Mutational analysis of a minibinder against a Clostridium HK97 gp10 family phage protein

The target was an HK97 gp10 family phage protein from Clostridium.

Target sequence: MKVKADQLADAVMDELLAYSQEVTDELKEAVTEVTEQCLADIKQKAPVRKGKKSGAYKRGWKAKKAFESKEDIRFVIHNPKEYRLAHLLEFGHAKVNGGRVPGFAHILPAEQKAAVALENKAKVAVKK

Starting binder sequence: MTEEELEREVEEQGREVYEIAKERLGVTHDGVGIDPETGAVTVDAKMMLPYVLAKRAVREYLLS

Predicted structure:
Amino acid sequence: MKVKADQLADAVMDELLAYSQEVTDELKEAVTEVTEQCLADIKQKAPVRKGKKSGAYKRGWKAKKAFESKEDIRFVIHNPKEYRLAHLLEFGHAKVNGGRVPGFAHILPAEQKAAVALENKAKVAVKK
Amino acid sequence: MTEEELEREVEEQGREVYEIAKERLGVTHDGVGIDPETGAVTVDAKMMLPYVLAKRAVREYLLS
């Protein structure tokens, strides 16, 4: 069964006008909580190398508030000193002489979990 | 329809409704995303209400 997507989008726009600043503030709190948990999940799953720099990659993960307004808040969870390593570890990379080093999923699973967690928190805020 | 089928349809068709709502709001980003070049994860509040409402509207339509 196919929905009438543009008509349902109109209904969404109309309903948005009905929500108060109190609900918006609850959603901003939910974003903050989800960000903290997502950061923790990434750090927990992050690969750790043996040796002198054991754990340095893991500890390099930070969350920063990139933007806040009356209607929005944005956090970025990143590894400012090791972002190139983050990409190689998560997604793998090609070897110089052929073949591939496989990735170690630690970011994408946490991001996917955060999306579900944020949706669930938003559903609770909407019911109020 | 089963609950699993309903949730799949809500996810799939809810995304379509959400993308139209996002365009109408003039917004170019989602609520949670990942930058594939850096692994940075973005979490923001602006699109969570439209996202939930889009899925709710689709769910209500499919259950009607």

All structures and effects described here were computed by comparing predicted complexes, and none was measured.

The first variant placed glutamine at binder Arg56, which bonded to target Glu15 and Tyr19, and leucine at Val58, which touched target Val3. When these were introduced, predicted binding was looser than for the starting design, the initial reference. Leu58 shifted to target Leu8, while neutral Gln56 kept neither the salt bridge nor the hydrogen bond, a plausible cost.

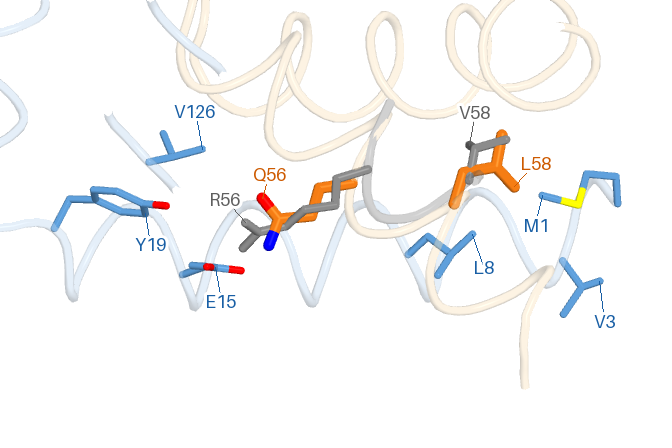
Glutamine for Arg56 and leucine for Val58 near target Val3, Leu8, Glu15 and Tyr19, with old side chains gray, new ones orange and target residues blue. These views use one predicted model apiece and draw its polar contacts as dashes; the discussion ignores those that don't recur across predictions.

Next, valine replaced binder Ile34, a strand residue against target Ile107 and Leu108, and arginine replaced Lys46, beside target Asp72. Engineered into the reference, the mutations tightened predicted binding, and both were carried forward. Val34 only grazed its neighbours and Arg46 kept the lysine's contacts, so the gain had no evident explanation.

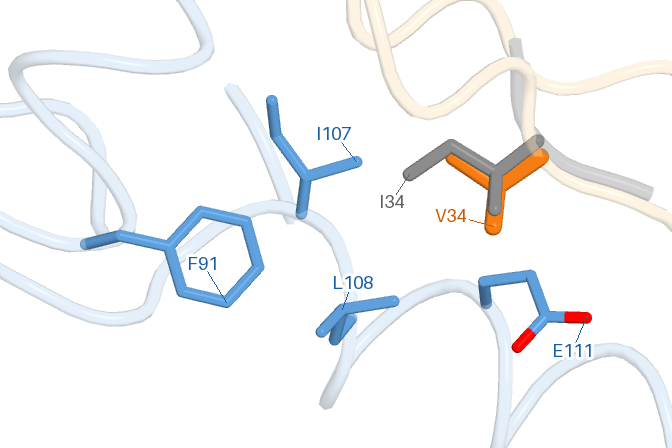
Valine for Ile34, with target Phe91, Ile107, Leu108 and Glu111.

Methionine was tried in place of binder Val17, which met target Ala5, Leu8 and Ala9 from the first helix, with aspartate in place of Thr38, a loop residue on target Tyr83. The modelled complex suggested looser binding. Met17 lost Ala9, perhaps fitting less neatly than a compact side chain, while Asp38 brought a charge against the aromatic ring.

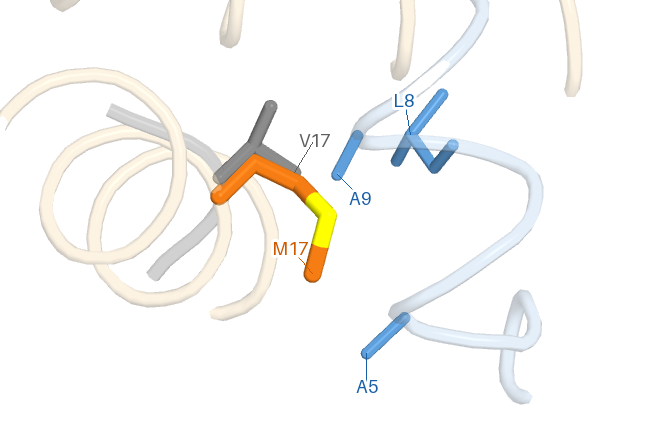
Methionine for Val17, with target Ala5, Leu8 and Ala9 and the old binder laid onto the new pose.

Aspartate then replaced binder Glu16, which touched target Ala5, and proline replaced Ala57, which touched target Leu8. With these introduced, predicted binding was far looser. Both contacts vanished, as did the hydrogen bonds from binder Gln13 to the target backbone. Proline, lacking an amide hydrogen, may have distorted the binder's second helix.

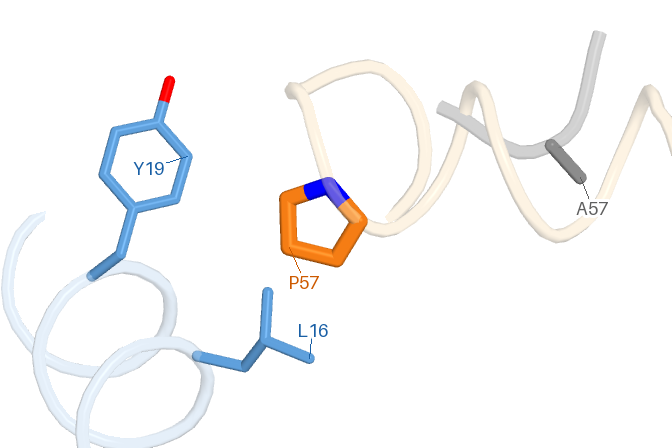
Proline for Ala57, with target Leu16 and Tyr19 and the old binder laid onto the new pose.

Another variant put lysine in place of binder Glu16, next to target Ala5, and isoleucine in place of Val17, against target Ala5, Leu8 and Ala9. Built into the reference, the pair roughly preserved predicted binding and was not adopted. Ile17 kept all three partners, while Lys16 found no stable one, suggesting that position 16 contributed little.

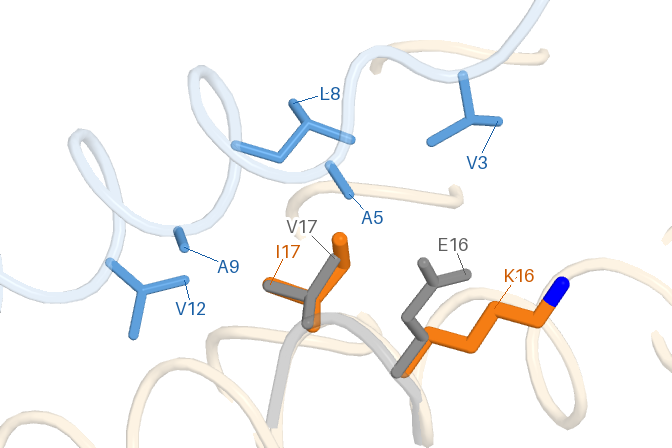
Lysine for Glu16 and isoleucine for Val17, with target Val3, Ala5, Leu8, Ala9 and Val12.

In the binder's second helix, phenylalanine replaced Leu49, which touched target Leu16, Tyr19, Leu27 and Val126, and arginine replaced Leu53, which touched target Val12, Glu15, Leu16 and Tyr19. The model indicated much looser binding. Arg53 left Leu16 and took over the salt bridge to Glu15 from binder Arg56, probably sacrificing hydrophobic packing for no net gain. Phe49 exchanged target Val126 for Thr24 and may also have contributed.

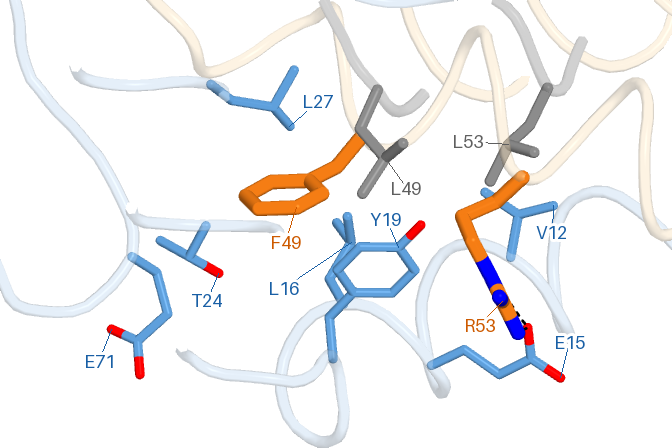
Phenylalanine for Leu49 and arginine for Leu53, with target Val12, Glu15, Leu16, Tyr19, Thr24 and Leu27.

Leucine was placed at binder Ala21, which scarcely reached target Ala9, Val12 and Met13, and phenylalanine at Gly39, in faint contact with target Trp61, Ile77, Ala86 and Ile107. Their introduction gave tighter predicted binding and a new reference. Leu21 settled against the alanine's three neighbours, and Phe39 against target Ala86, His87, Phe91 and Ile107. Both appeared to cover exposed nonpolar surface, though their shares could not be separated.

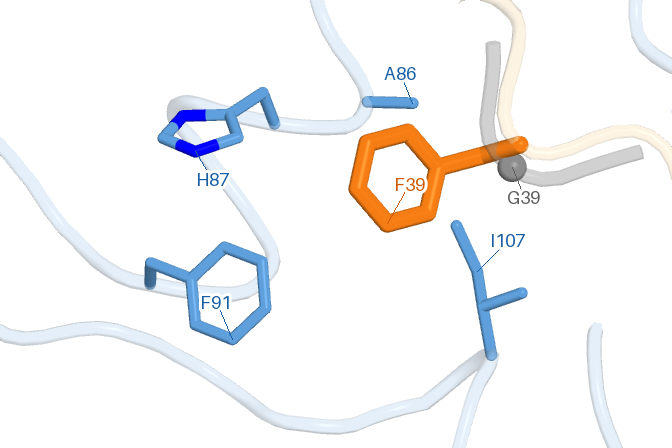
Phenylalanine for Gly39, with target Ala86, His87, Phe91 and Ile107.

Isoleucine in place of binder Val17, on target Ala5, Leu8 and Ala9, was then paired with valine in place of Ala45, which touched target Lys28 and Val31 and made backbone hydrogen bonds to Asp72 and Ile73. Engineered into the reference, they loosened predicted binding. Ile17 kept its partners. Val45 touched more residues, but both it and binder Arg46 lost their bonds to Asp72, suggesting that added bulk disturbed a close backbone approach.

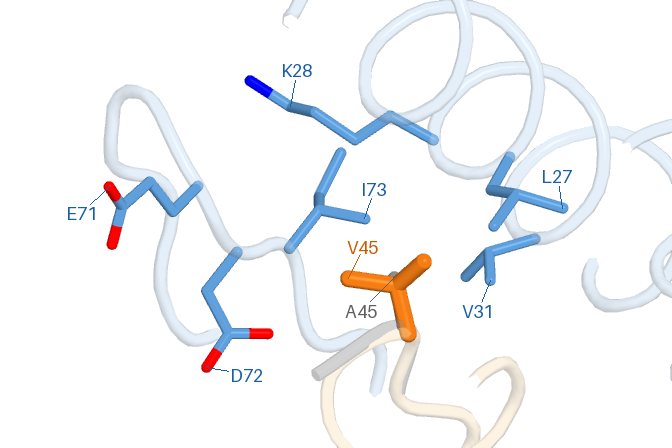
Valine for Ala45, with target Leu27, Lys28, Val31, Asp72 and Ile73.

Leucine replaced binder Ile20, on target Ala5, Asp6 and Ala9, and isoleucine replaced Leu49, on target Leu16 and Tyr19. The modelled complex suggested essentially unchanged binding, and the reference stood. Leu20 kept the same partners and Ile49 added target Leu27 and Val126. These sites apparently tolerated aliphatic residues of equal size.

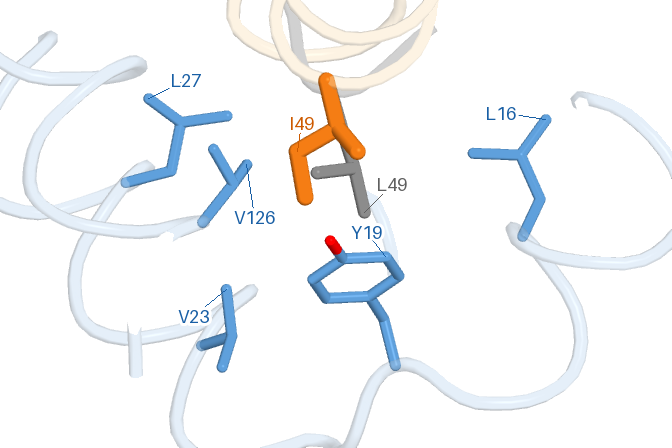
Isoleucine for Leu49, with target Leu16, Tyr19, Val23, Leu27 and Val126.

Tyrosine was tried in place of binder Leu21, against target Ala9, Val12 and Met13, with phenylalanine in place of Tyr51, against target Glu119. Once they were introduced, predicted binding was far looser. Phe51 stayed on Glu119, though without a hydroxyl. Tyr21 traded Ala9 for target Leu16, and binder Arg24 and Leu25 lost target Met13, so the ring may have been too large between these helices.

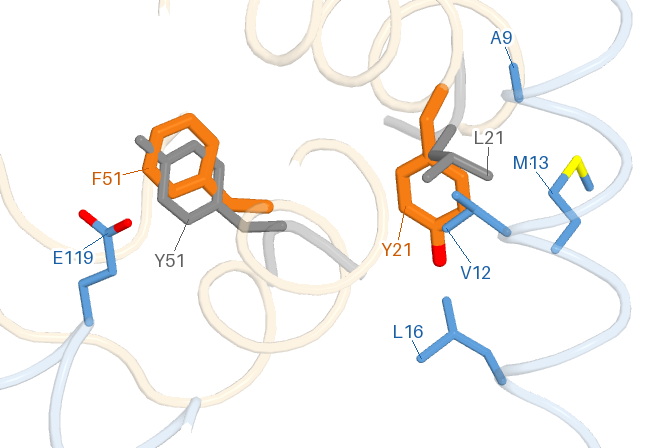
Tyrosine for Leu21 and phenylalanine for Tyr51, with target Ala9, Val12, Met13, Leu16 and Glu119.

Glycine then replaced binder Glu16, which in this reference formed a salt bridge with target Lys2, and isoleucine replaced Met48, which lay on target Leu118, Glu119 and Ala122. Placed in the reference, the mutations left predicted binding about level and were not kept. Gly16 had no lasting contact and Ile48 retained only Leu118, implying that the lost interactions were dispensable here.

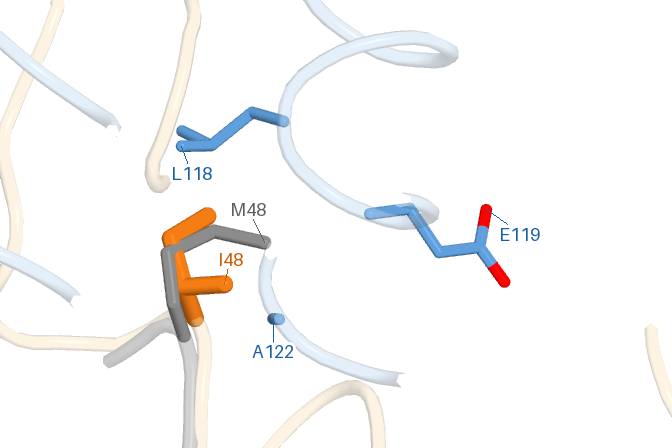
Isoleucine for Met48, with target Leu118, Glu119 and Ala122.

In the second helix, methionine replaced binder Pro50, on target Leu16, and glutamate replaced Tyr61, on target Val3. The model pointed to tighter binding, and this variant became the reference. Both residues kept those partners, while binder Arg46 gained packing and a hydrogen bond to the backbone of target Leu16. Removing proline may have relaxed the helix, although a contribution from Glu61 could not be excluded.

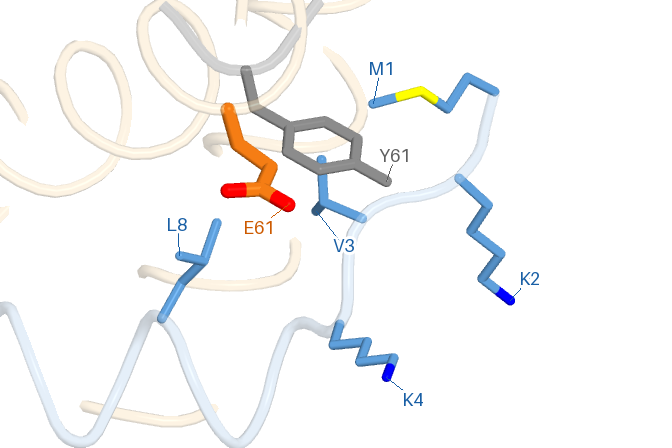
Glutamate for Tyr61, with target Met1, Lys2, Val3, Lys4 and Leu8.

Leucine was placed at binder Ala45, which met target Leu27, Lys28, Asp72 and Ile73, and asparagine at Leu49, which met target Leu16. Introducing them gave looser predicted binding. Leu45 reached target Val31 but, like valine earlier, lost the bond to Asp72, again suggesting crowding. Asn49 gave up Leu16 for a hydrogen bond to target Tyr19, probably a poor exchange on a nonpolar surface.

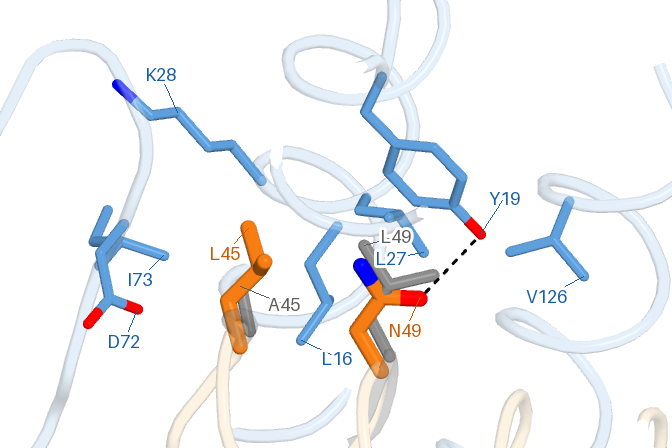
Leucine for Ala45 and asparagine for Leu49, with target Leu16, Tyr19, Leu27, Lys28, Asp72 and Ile73.

Glutamine replaced binder Glu16, on target Ala5, and leucine replaced Met48, on target Leu118 and Glu119. Engineered into the reference, the pair loosened predicted binding. Gln16 had no consistent partner, and Leu48 exchanged Glu119 for target Ala122. Since both positions had tolerated larger contact losses, these changes did not readily explain the result.

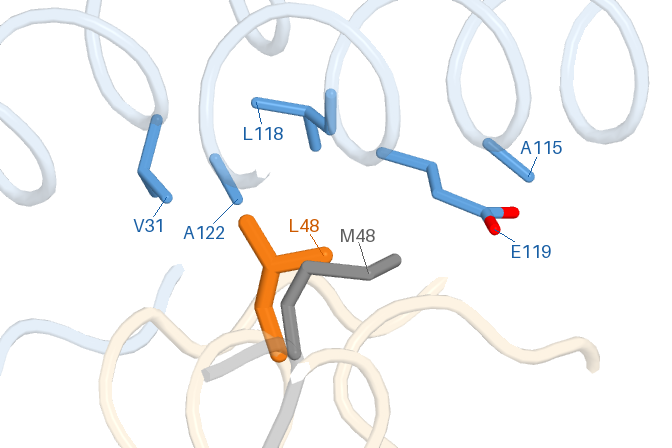
Leucine for Met48, with target Val31, Ala115, Leu118, Glu119 and Ala122.

Glutamate was tried in place of binder Gln13, which hydrogen-bonded to the backbone of target Met1 and Val3, with alanine in place of Val41, which paired with the target strand at Ile77 and also touched Glu111. The prediction was for far looser binding, and the binder could not be placed reliably, so new contacts were unknown. In principle, glutamate lacks glutamine's hydrogen-bond donor, and alanine buries less surface and favors strands less than valine.

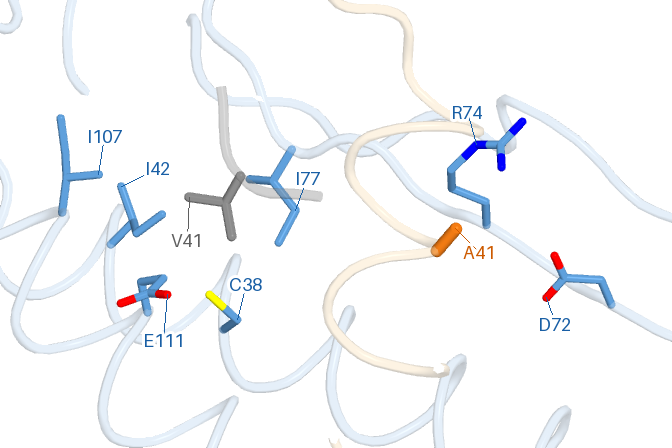
Alanine for Val41, with target Ile42, Ile77, Ile107 and Glu111 and the variant laid onto the earlier design's pose.

Glutamine replaced binder Val32, a strand residue against target Glu111, Ala114, Ala115 and Leu118, and valine replaced Leu49, against target Leu16. With both introduced, predicted binding was looser. Gln32 hydrogen-bonded to Glu111 but lost Ala114 and Leu118, while Val49 moved to target Tyr19, Leu27 and Val126. The polar bond probably did not repay the lost hydrophobic packing.

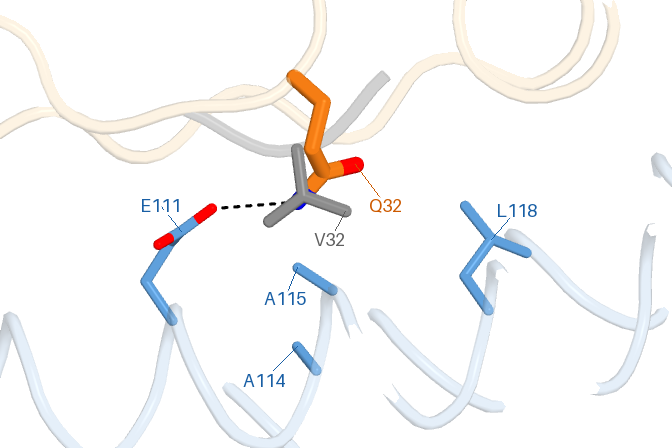
Glutamine for Val32, with target Glu111, Ala114, Ala115 and Leu118.

The best design therefore carried Leu21, Val34, Phe39, Arg46, Met50 and Glu61. It formed a confidently modelled interface and was predicted to bind far better than the starting design.

Final binder sequence: MTEEELEREVEEQGREVYEILKERLGVTHDGVGVDPETFAVTVDARMMLMYVLAKRAVREELLS

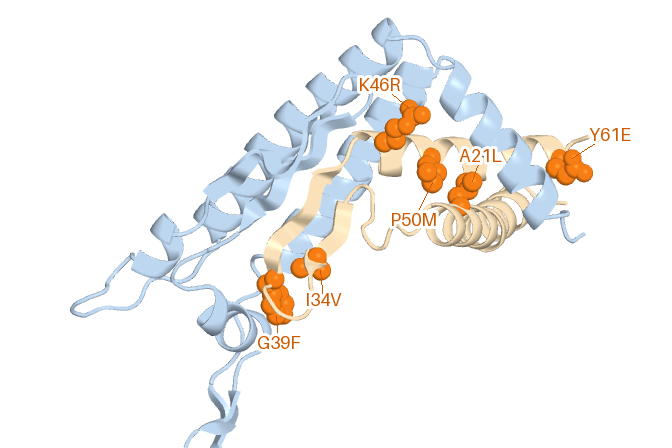
The final complex, with the target pale blue, the binder pale orange and side chains that differ from the start as orange spheres.

Although the mutations were always tested in pairs, the predictions favored a consistent chemistry. Moderately sized aliphatic residues at binder positions 17, 20, 21, 49 and 53 suited the target helix spanning Ala5 to Leu16. An aromatic residue at binder position 39 suited the patch around target His87 and Phe91, and valine at 32 suited target Ala114 and Leu118. Binder Val41 and Val43 paired with the target strand at Ile77 and Phe75, followed by a small residue at 45 near target Asp72. The favored designs also kept binder Gln13 at the target's amino terminus and Arg56 beside target Glu15, whereas binder position 16 accepted quite different residues. The predictions argued against proline within the binder's second helix, extra bulk at 45, a large ring at 21, and polar or charged side chains at 32, 49 and 53.